# Antibody loops against a nucleotide kinase

The target is a nucleotide kinase: MLFDDIEAIEVIARSMTREQFKGYCLGNILKYRLRAGKKSELAFLEKDMAKAGFYGELFEKHKDKCYA

The starting antibody Fv, with each chain numbered sequentially, is: VH: QVQLQHSGGGLEQPGGSLRISCAASGFEIIMFAMSWVRQAPGKGLQWVSTIVDVGGETHYADSVRGRFTVSRDTSKNMVYLQMNSLRVEDTALYYCVKRGVESGFWGQGTLVTVSS VL: DIQMTQSPATLSVSPGETVTLSCRASQSIGSFLAWYRHKAGQAPMILVSGASNRLSGAPARFSGSGYGTEFTLTITSLQSEDFAVYYCLQTASYPWTFGQGTKVEVK

A model of the two together, with the target as the first chain:
Amino acid sequence: MLFDDIEAIEVIARSMTREQFKGYCLGNILKYRLRAGKKSELAFLEKDMAKAGFYGELFEKHKDKCYA
Amino acid sequence: QVQLQHSGGGLEQPGGSLRISCAASGFEIIMFAMSWVRQAPGKGLQWVSTIVDVGGETHYADSVRGRFTVSRDTSKNMVYLQMNSLRVEDTALYYCVKRGVESGFWGQGTLVTVSS
Amino acid sequence: DIQMTQSPATLSVSPGETVTLSCRASQSIGSFLAWYRHKAGQAPMILVSGASNRLSGAPARFSGSGYGTEFTLTITSLQSEDFAVYYCLQTASYPWTFGQGTKVEVK
């Protein structure tokens, strides 16, 4: 794997303004909630919902690394 | 450090209205679902309302639907609960709750008393 | 609406004992279940999310298990701060619903 998700998200944050990074994280939250709504198997739904919640925490962790 | 500061509680008459507020610090509320949970004296916990992170969709317990409105001001990092047509059974300690995968942080609550 | 039923209603035990609390859902909720400890005069504290994921702020003596409709919270070596009311909460579907609580009290 070229990057793990934590390393990639930090690079993304450093490449953006805080407002751009917020939009990126909100977009991913929406993406995974929409994917979860299409899942018929609870285990896959649970995984996508966990990913959605993860992006909220990632924004809070990395928001101060943004250049503006 | 996550903090949820409550305000706006107090005494009201049946049929009256009250707005309670929750000021968040240490995180941005737009990134998380925010909920109101209440506990009536001598009773258990009851979920009241949730405002979802993306799009701000709102959800309500049946007992408050049509009377209560949850809202937020993301620029001020505030969550609100507008309580109309209050009933005696709405008397409770109201908690503001940050929902998250790694945290379910609760404020200390604000008391709403509805009595004639 | 999904009903959550906790048992027992009250549990009288001594410090140091191991206890198991039960929570049953009226229909499958997968793993969308959380456990809270609520001490009088304090805000509730989340212990477990996702049925079995103990939160970093929760003491290691707490463990959750279950899937679908049957869930348990186990407290090993019960401490003085553990005499409290415990709630389960389902978040699989709206309206979200708590169980009625289990009071753990000193014998």

All structures and outcomes here are computed predictions, and none has been tested experimentally.

## CDR-H2 and CDR-L1

The first design is VH D53Q+V54F+G55I. At the start, D53 forms a salt bridge with target R33, V54 rests against target L26, I29 and L30, and G55 has no stable contact.

It ranks higher and becomes the incumbent. Q53 lies against target I29 and R33, F54 covers the two leucines, and I55 grazes target L30 and R33. Target E57 trades its salt bridge with VH K98 for backbone hydrogen bonds from VH V101 and E102. Better coverage of the hydrophobic patch may help, though no single mutation can be credited.

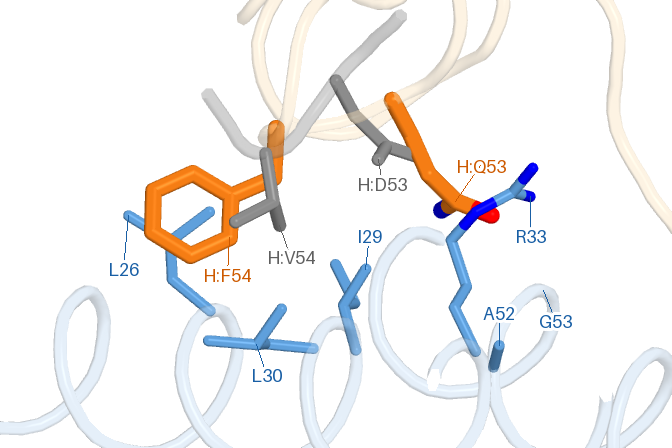
VH V54F+D53Q, with old side chains gray, new ones orange, and target L26, I29, L30, R33, A52 and G53 blue. These views use one predicted model apiece and draw its polar contacts as dashes; some don't hold up in repeat predictions, and the text doesn't count them.

Next, VH E57F accompanies VL S31K+F32G. VH E57 has no steady partner, the VL S31 backbone hydrogen-bonds to target E46, and VL F32 sits among target L42, L45, E46 and M49.

The combination is computed to be unfavorable. K31 only brushes target E46, G32 offers it just a backbone hydrogen bond, and VH F57 finds no partner. Losing the aromatic packing is the likeliest cost.

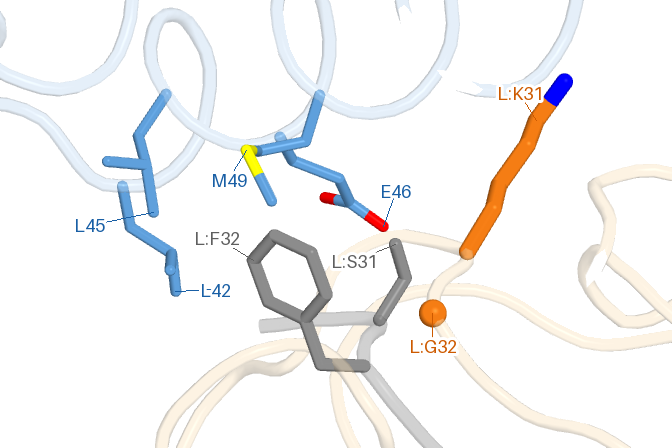
VL F32G+S31K beside target L42, L45, E46 and M49.

VH V52D+G100E replaces a valine lying against target R33 and a glycine that skims target E57.

This design is superior by the score, and both mutations are carried forward. D52 keeps the packing and adds a salt bridge to target R33, while E100 makes no lasting contact. The gain plausibly comes from giving the arginine an acidic partner again.

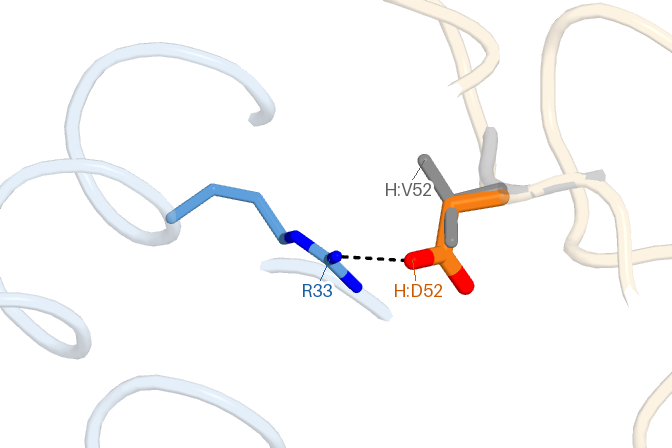
VH V52D with target R33.

## CDR-H1 and the neighboring loops

VH M31N+F32N alters two adjacent residues. M31 touches target K22, L26, G56 and F59, and F32 lies over target G56, E57 and E60.

It ranks far lower than the incumbent. No reliable pose emerges, so the new contacts cannot be read. Small polar asparagines probably cannot replace large hydrophobic side chains over the space that target G56 leaves on the helix.

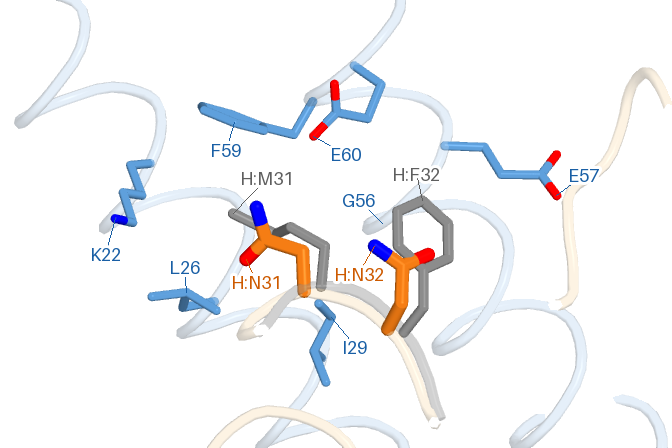
VH M31N+F32N, superposed on the earlier design's pose, with target K22, L26, I29, G56, E57, F59 and E60.

In VH Q53M+V101E, the outgoing glutamine contacts target I29 and hydrogen-bonds to the backbone of target A52. The valine sits on target G53, with its backbone bonded to target E57.

The pair is inferior by the score. Neither new residue holds a contact. Methionine cannot reproduce the glutamine's hydrogen bond, and a carboxylate may be unwelcome so near target E57.

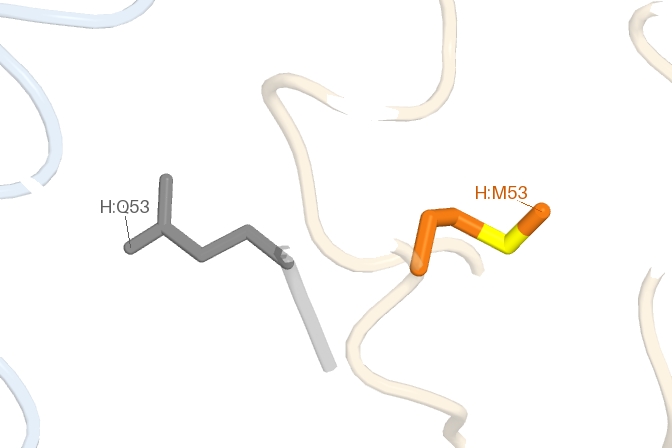
VH Q53M, with the old binder superposed on the new pose and no target residue near enough to draw.

VH D52V+F54L+E102Q changes the salt-bridge partner of target R33, the ring on target L26 and L30, and a glutamate that touches target F54 and E57.

The result is computed to be strongly unfavorable. V52 still touches target R33, L54 reaches target L26, I29 and L30, and Q102 keeps the glutamate's contacts without its like-charge repulsion. The lost salt bridge at VH 52 is a likely contributor, although another, from VH E28 to target R18, also disappears.

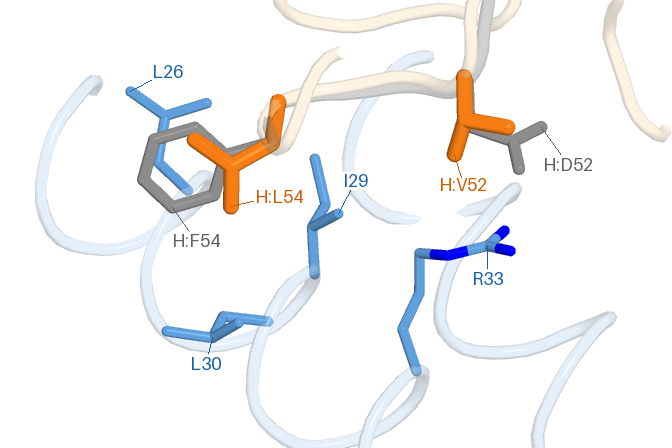
VH F54L+D52V against target L26, I29, L30 and R33.

Another design joins VH D52N+S103A to VL G30L. D52 pairs with target R33, while S103 and G30 lightly touch target E57 and L42, respectively.

It ranks lower. N52 remains against target R33 without a salt bridge, and A103 stays marginal. VL L30 meets target L42 and E46, but VL F32 loses that leucine. Since asparagine nearly matches aspartate in shape, the result fits a preference for negative charge at VH 52.

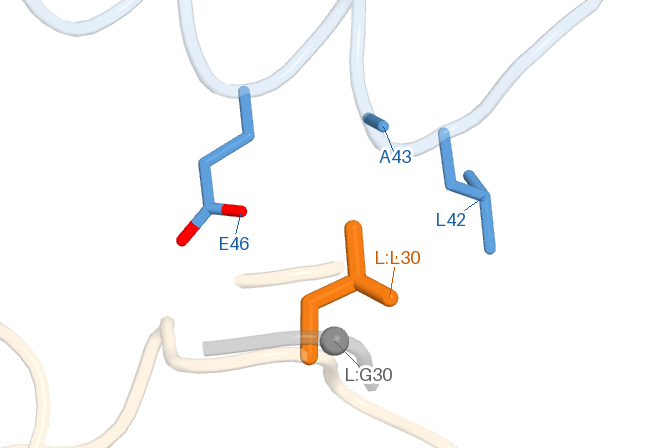
VL G30L near target L42, A43 and E46.

VH F54I+S103N exchanges the ring over target L26 and L30 and the serine at the edge of target E57.

The design is inferior to the incumbent by the score. I54 touches the same leucines and N103 remains peripheral, so the contacts do not explain the drop.

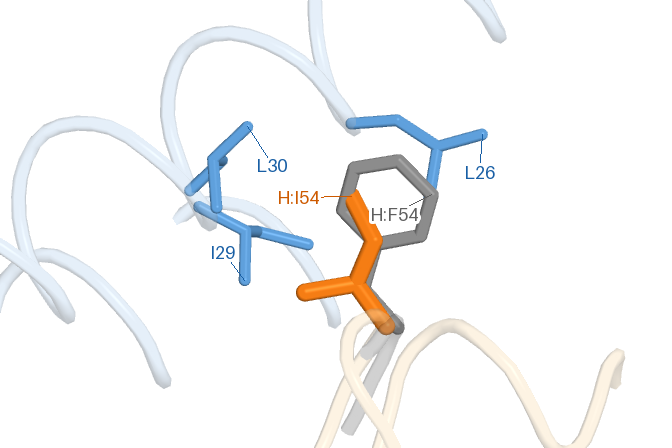
VH F54I with target L26, I29 and L30.

VH F32H+Q53W+F54H spans two loops. F32 covers target G56, E57 and E60, Q53 engages target I29 and A52, and F54 lies on target L26 and L30.

This one ranks much lower. H32 hydrogen-bonds to target E60, W53 spreads over target I29, R33 and M49 without the glutamine's hydrogen bond, and H54 retains only target L26. The smaller, more polar histidines may pack less well than the phenylalanines, and the tryptophan could share the blame.

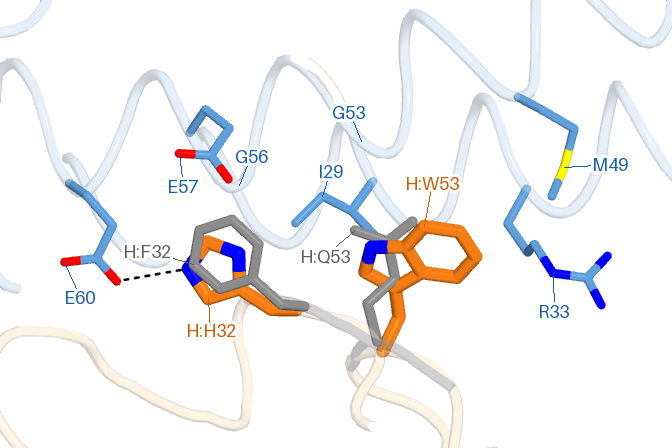
VH Q53W+F32H among target I29, R33, M49, G53, G56, E57 and E60.

## Along the target's E46, E57 and E60

VH F27H+R99Y replaces a ring resting on target E60 and an arginine close to the like-charged target R33.

It is computed to be unfavorable. H27 keeps the contact, Y99 has no steady partner, and VH K98 regains its salt bridge to target E57. With a repulsion removed and contacts added, the interface offers no clear reason for the decline.

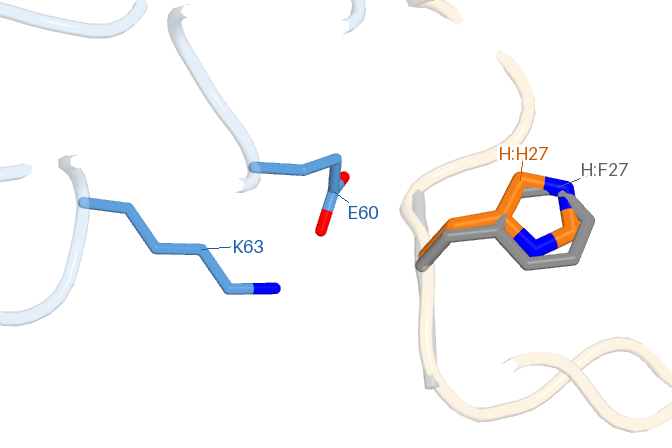
VH F27H beside target E60 and K63.

VH E102L comes with VL I29V. E102 lies against target F54 and E57, bonding to the latter through its backbone despite their like charges. VL I29 just reaches target L42.

The design ranks about level, and the incumbent stays. L102 keeps the packing but loses the hydrogen bond, while VH S103 gains a backbone bond to target E57. VL V29 remains peripheral. The charge at VH 102 appears to matter little.

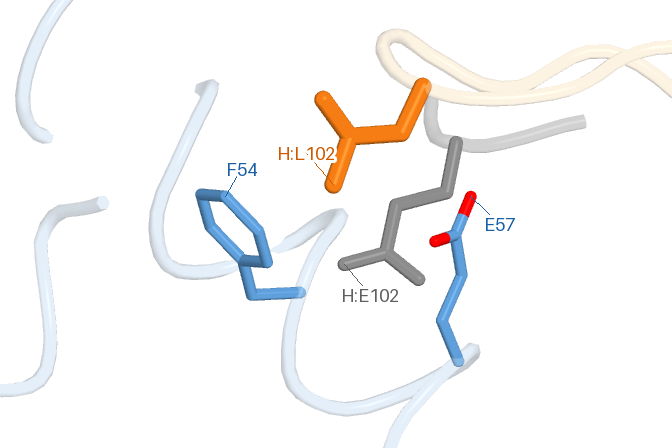
VH E102L with target F54 and E57.

VH F27L and VL F32Y change two phenylalanines, the first on target E60 and the second among target L42, L45, E46 and M49.

Together they rank lower. L27 still touches target E60, while Y32 hydrogen-bonds to the backbone of target E46 and loses target M49. Either the hydroxyl shifts the ring unhelpfully or VH 27 prefers phenylalanine; these are possibilities the design cannot separate.

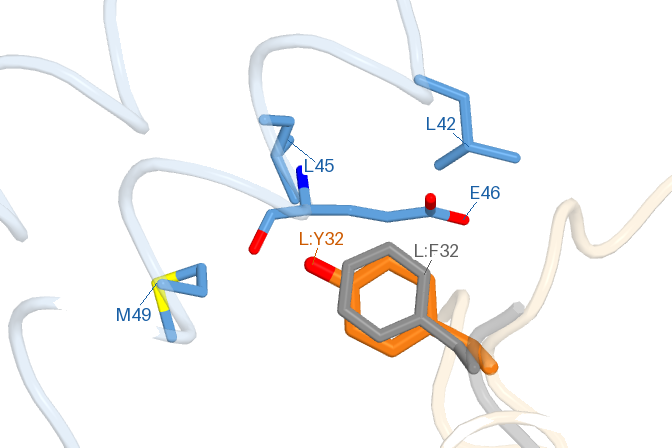
VL F32Y against target L42, L45, E46 and M49.

VH I55T is paired with VL S31I. I55 leans on target L30, and S31 hydrogen-bonds to target E46.

By the score, this is inferior. T55 scarcely reaches the leucine, while I31 packs against target E46 and bonds to it through the backbone. The VH E28 salt bridge to target R18 is also lost. Thinner hydrophobic cover on target L30 may contribute.

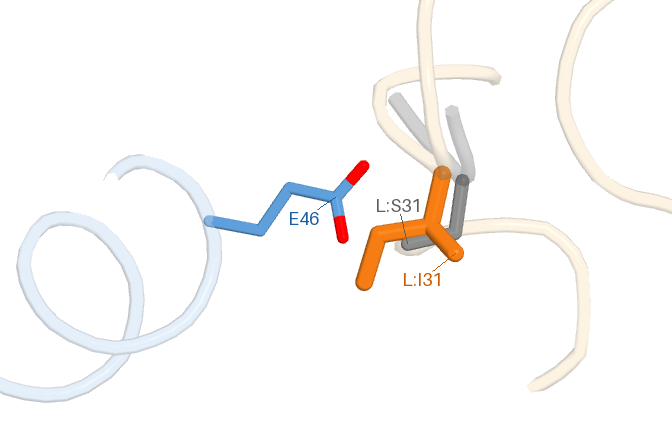
VL S31I with target E46.

VH F32N and VL F32L alter the ring over target G56, E57 and E60 and the ring among target L42, L45, E46 and M49.

The change is computed to be highly unfavorable. N32 has no stable contact, and L32 keeps only target E46. Both sites probably need the breadth of an aromatic ring.

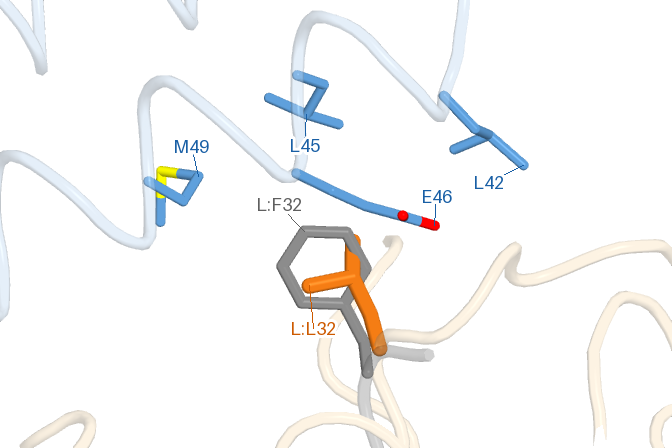
VL F32L beside target L42, L45, E46 and M49.

## CDR-H2 and CDR-H3

VH D52E+E100G lengthens the acid paired with target R33 and returns E100, which has no steady contact, to glycine.

It ranks higher and takes over as incumbent. E52 retains the packing and salt bridge, and VH S103 bonds to target E57 through both backbone and side chain, perhaps because glycine lets the loop settle. This sequence differs from the first design only by VH V52E, which isolates glutamate as better than valine there.

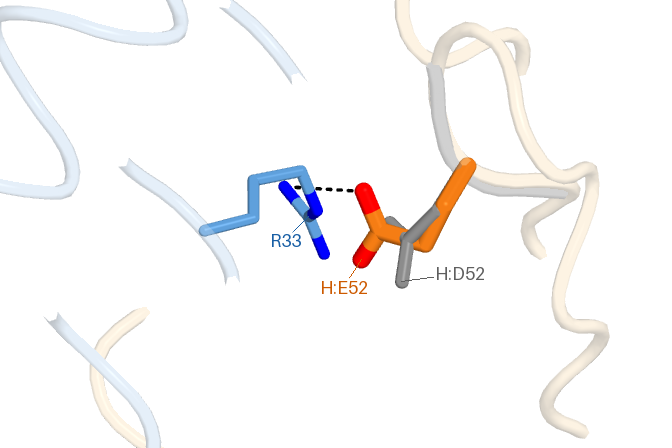
VH D52E with target R33.

VH F54A+G100R is combined with VL F32Y. VH F54 covers target L26 and L30, G100 skims target E57, and VL F32 contacts target L42, L45, E46 and M49.

The design is far inferior by the score. A54 and R100 make only glancing contacts, Y32 loses target L42, and VH V101 and E102 lose their backbone bonds to target E57. Reduced packing and a disturbed CDR-H3 may both contribute.

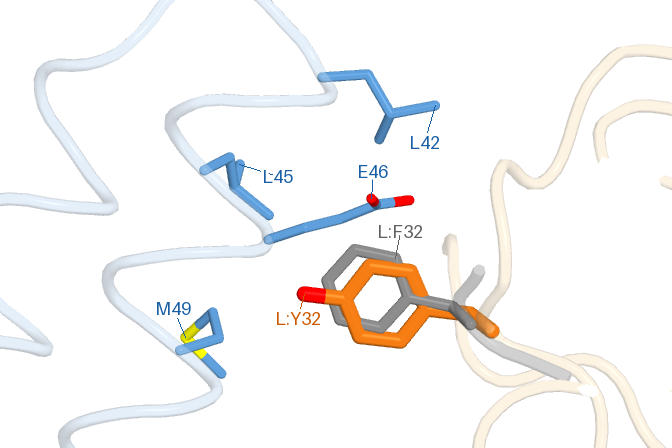
VL F32Y with target L42, L45, E46 and M49.

VH F54N+S103T replaces the ring on target L26 and L30 and the serine hydrogen-bonded to target E57.

The ranking is essentially unchanged, so the incumbent is kept. N54 touches target L26 and hydrogen-bonds to its backbone, while T103 preserves the serine's bonds and adds packing. These gains may offset the missing ring, so VH 54 need not always be hydrophobic.

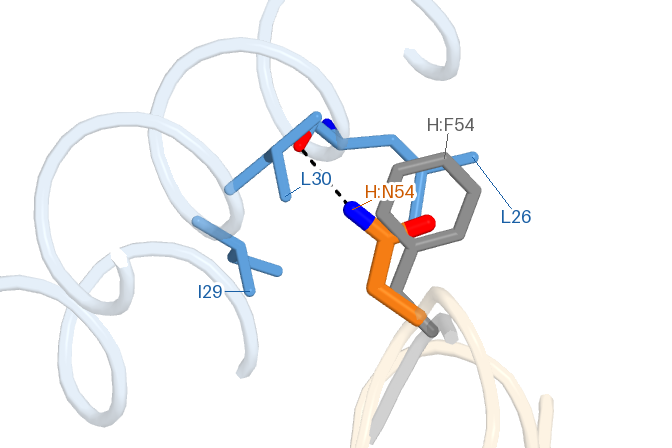
VH F54N near target L26, I29 and L30.

VH F54I+G100A changes that same ring on the leucines, along with the glycine bordering target E57.

It ranks far lower. I54 contacts target L26, I29 and L30, and A100 stays marginal. Elsewhere, VH E52 loses its packing against target R33, VH Q53 its bond to target A52, and VH E102 its contact with target F54. The branched isoleucine, the added methyl, or both may displace neighboring residues.

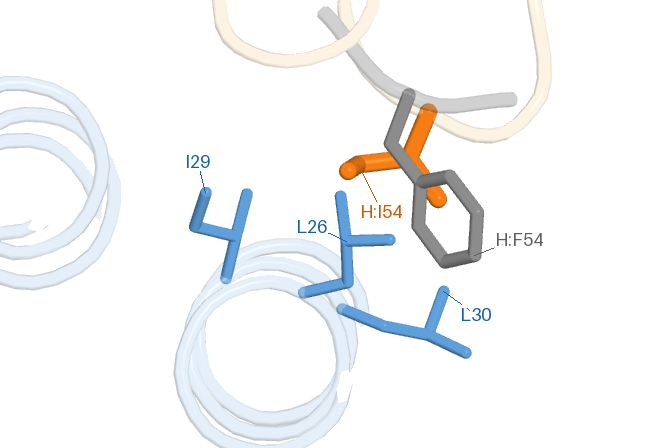
VH F54I against target L26, I29 and L30.

## The interface as a whole

The best design carries VH V52E+D53Q+V54F+G55I with VL unchanged. It ranks far higher than the start, and its predicted interface is moderately confident.

Its sequence is: VH: QVQLQHSGGGLEQPGGSLRISCAASGFEIIMFAMSWVRQAPGKGLQWVSTIEQFIGETHYADSVRGRFTVSRDTSKNMVYLQMNSLRVEDTALYYCVKRGVESGFWGQGTLVTVSS VL: DIQMTQSPATLSVSPGETVTLSCRASQSIGSFLAWYRHKAGQAPMILVSGASNRLSGAPARFSGSGYGTEFTLTITSLQSEDFAVYYCLQTASYPWTFGQGTKVEVK

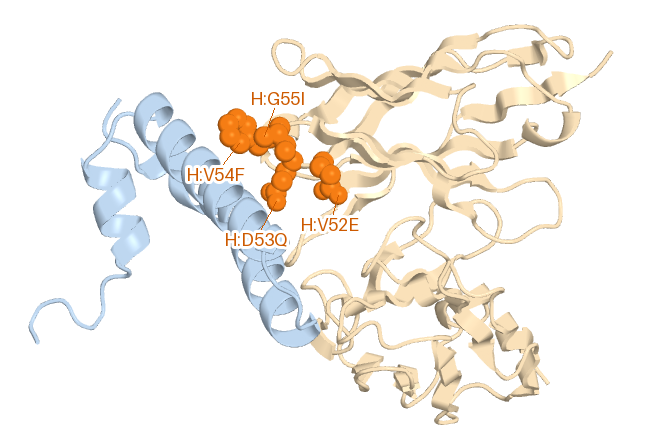
The final complex, with the target pale blue, the binder pale orange and side chains that differ from the start as orange spheres.

The predictions favor an acid at VH 52 facing target R33, glutamine at VH 53 reaching the backbone of target A52, and phenylalanine and isoleucine at VH 54 and 55 over the target's L26 and L30 patch. They favor keeping VH M31 and F32 over target G56, VH F27 on target E60, and VL F32 among target L42, L45 and M49. In CDR-H3, they favor glycine at VH 100 and a loop that hydrogen-bonds to target E57, with VH 102 tolerating leucine.

The changes to avoid, by these predictions, are neutralizing VH 52 and making VH 31 or either F32 smaller or more polar. Designs that swap VH F54 for an aliphatic residue or histidine also rank lower, and only asparagine, alongside VH S103T, holds level. Because the mutations come in groups, most of these preferences remain inferences.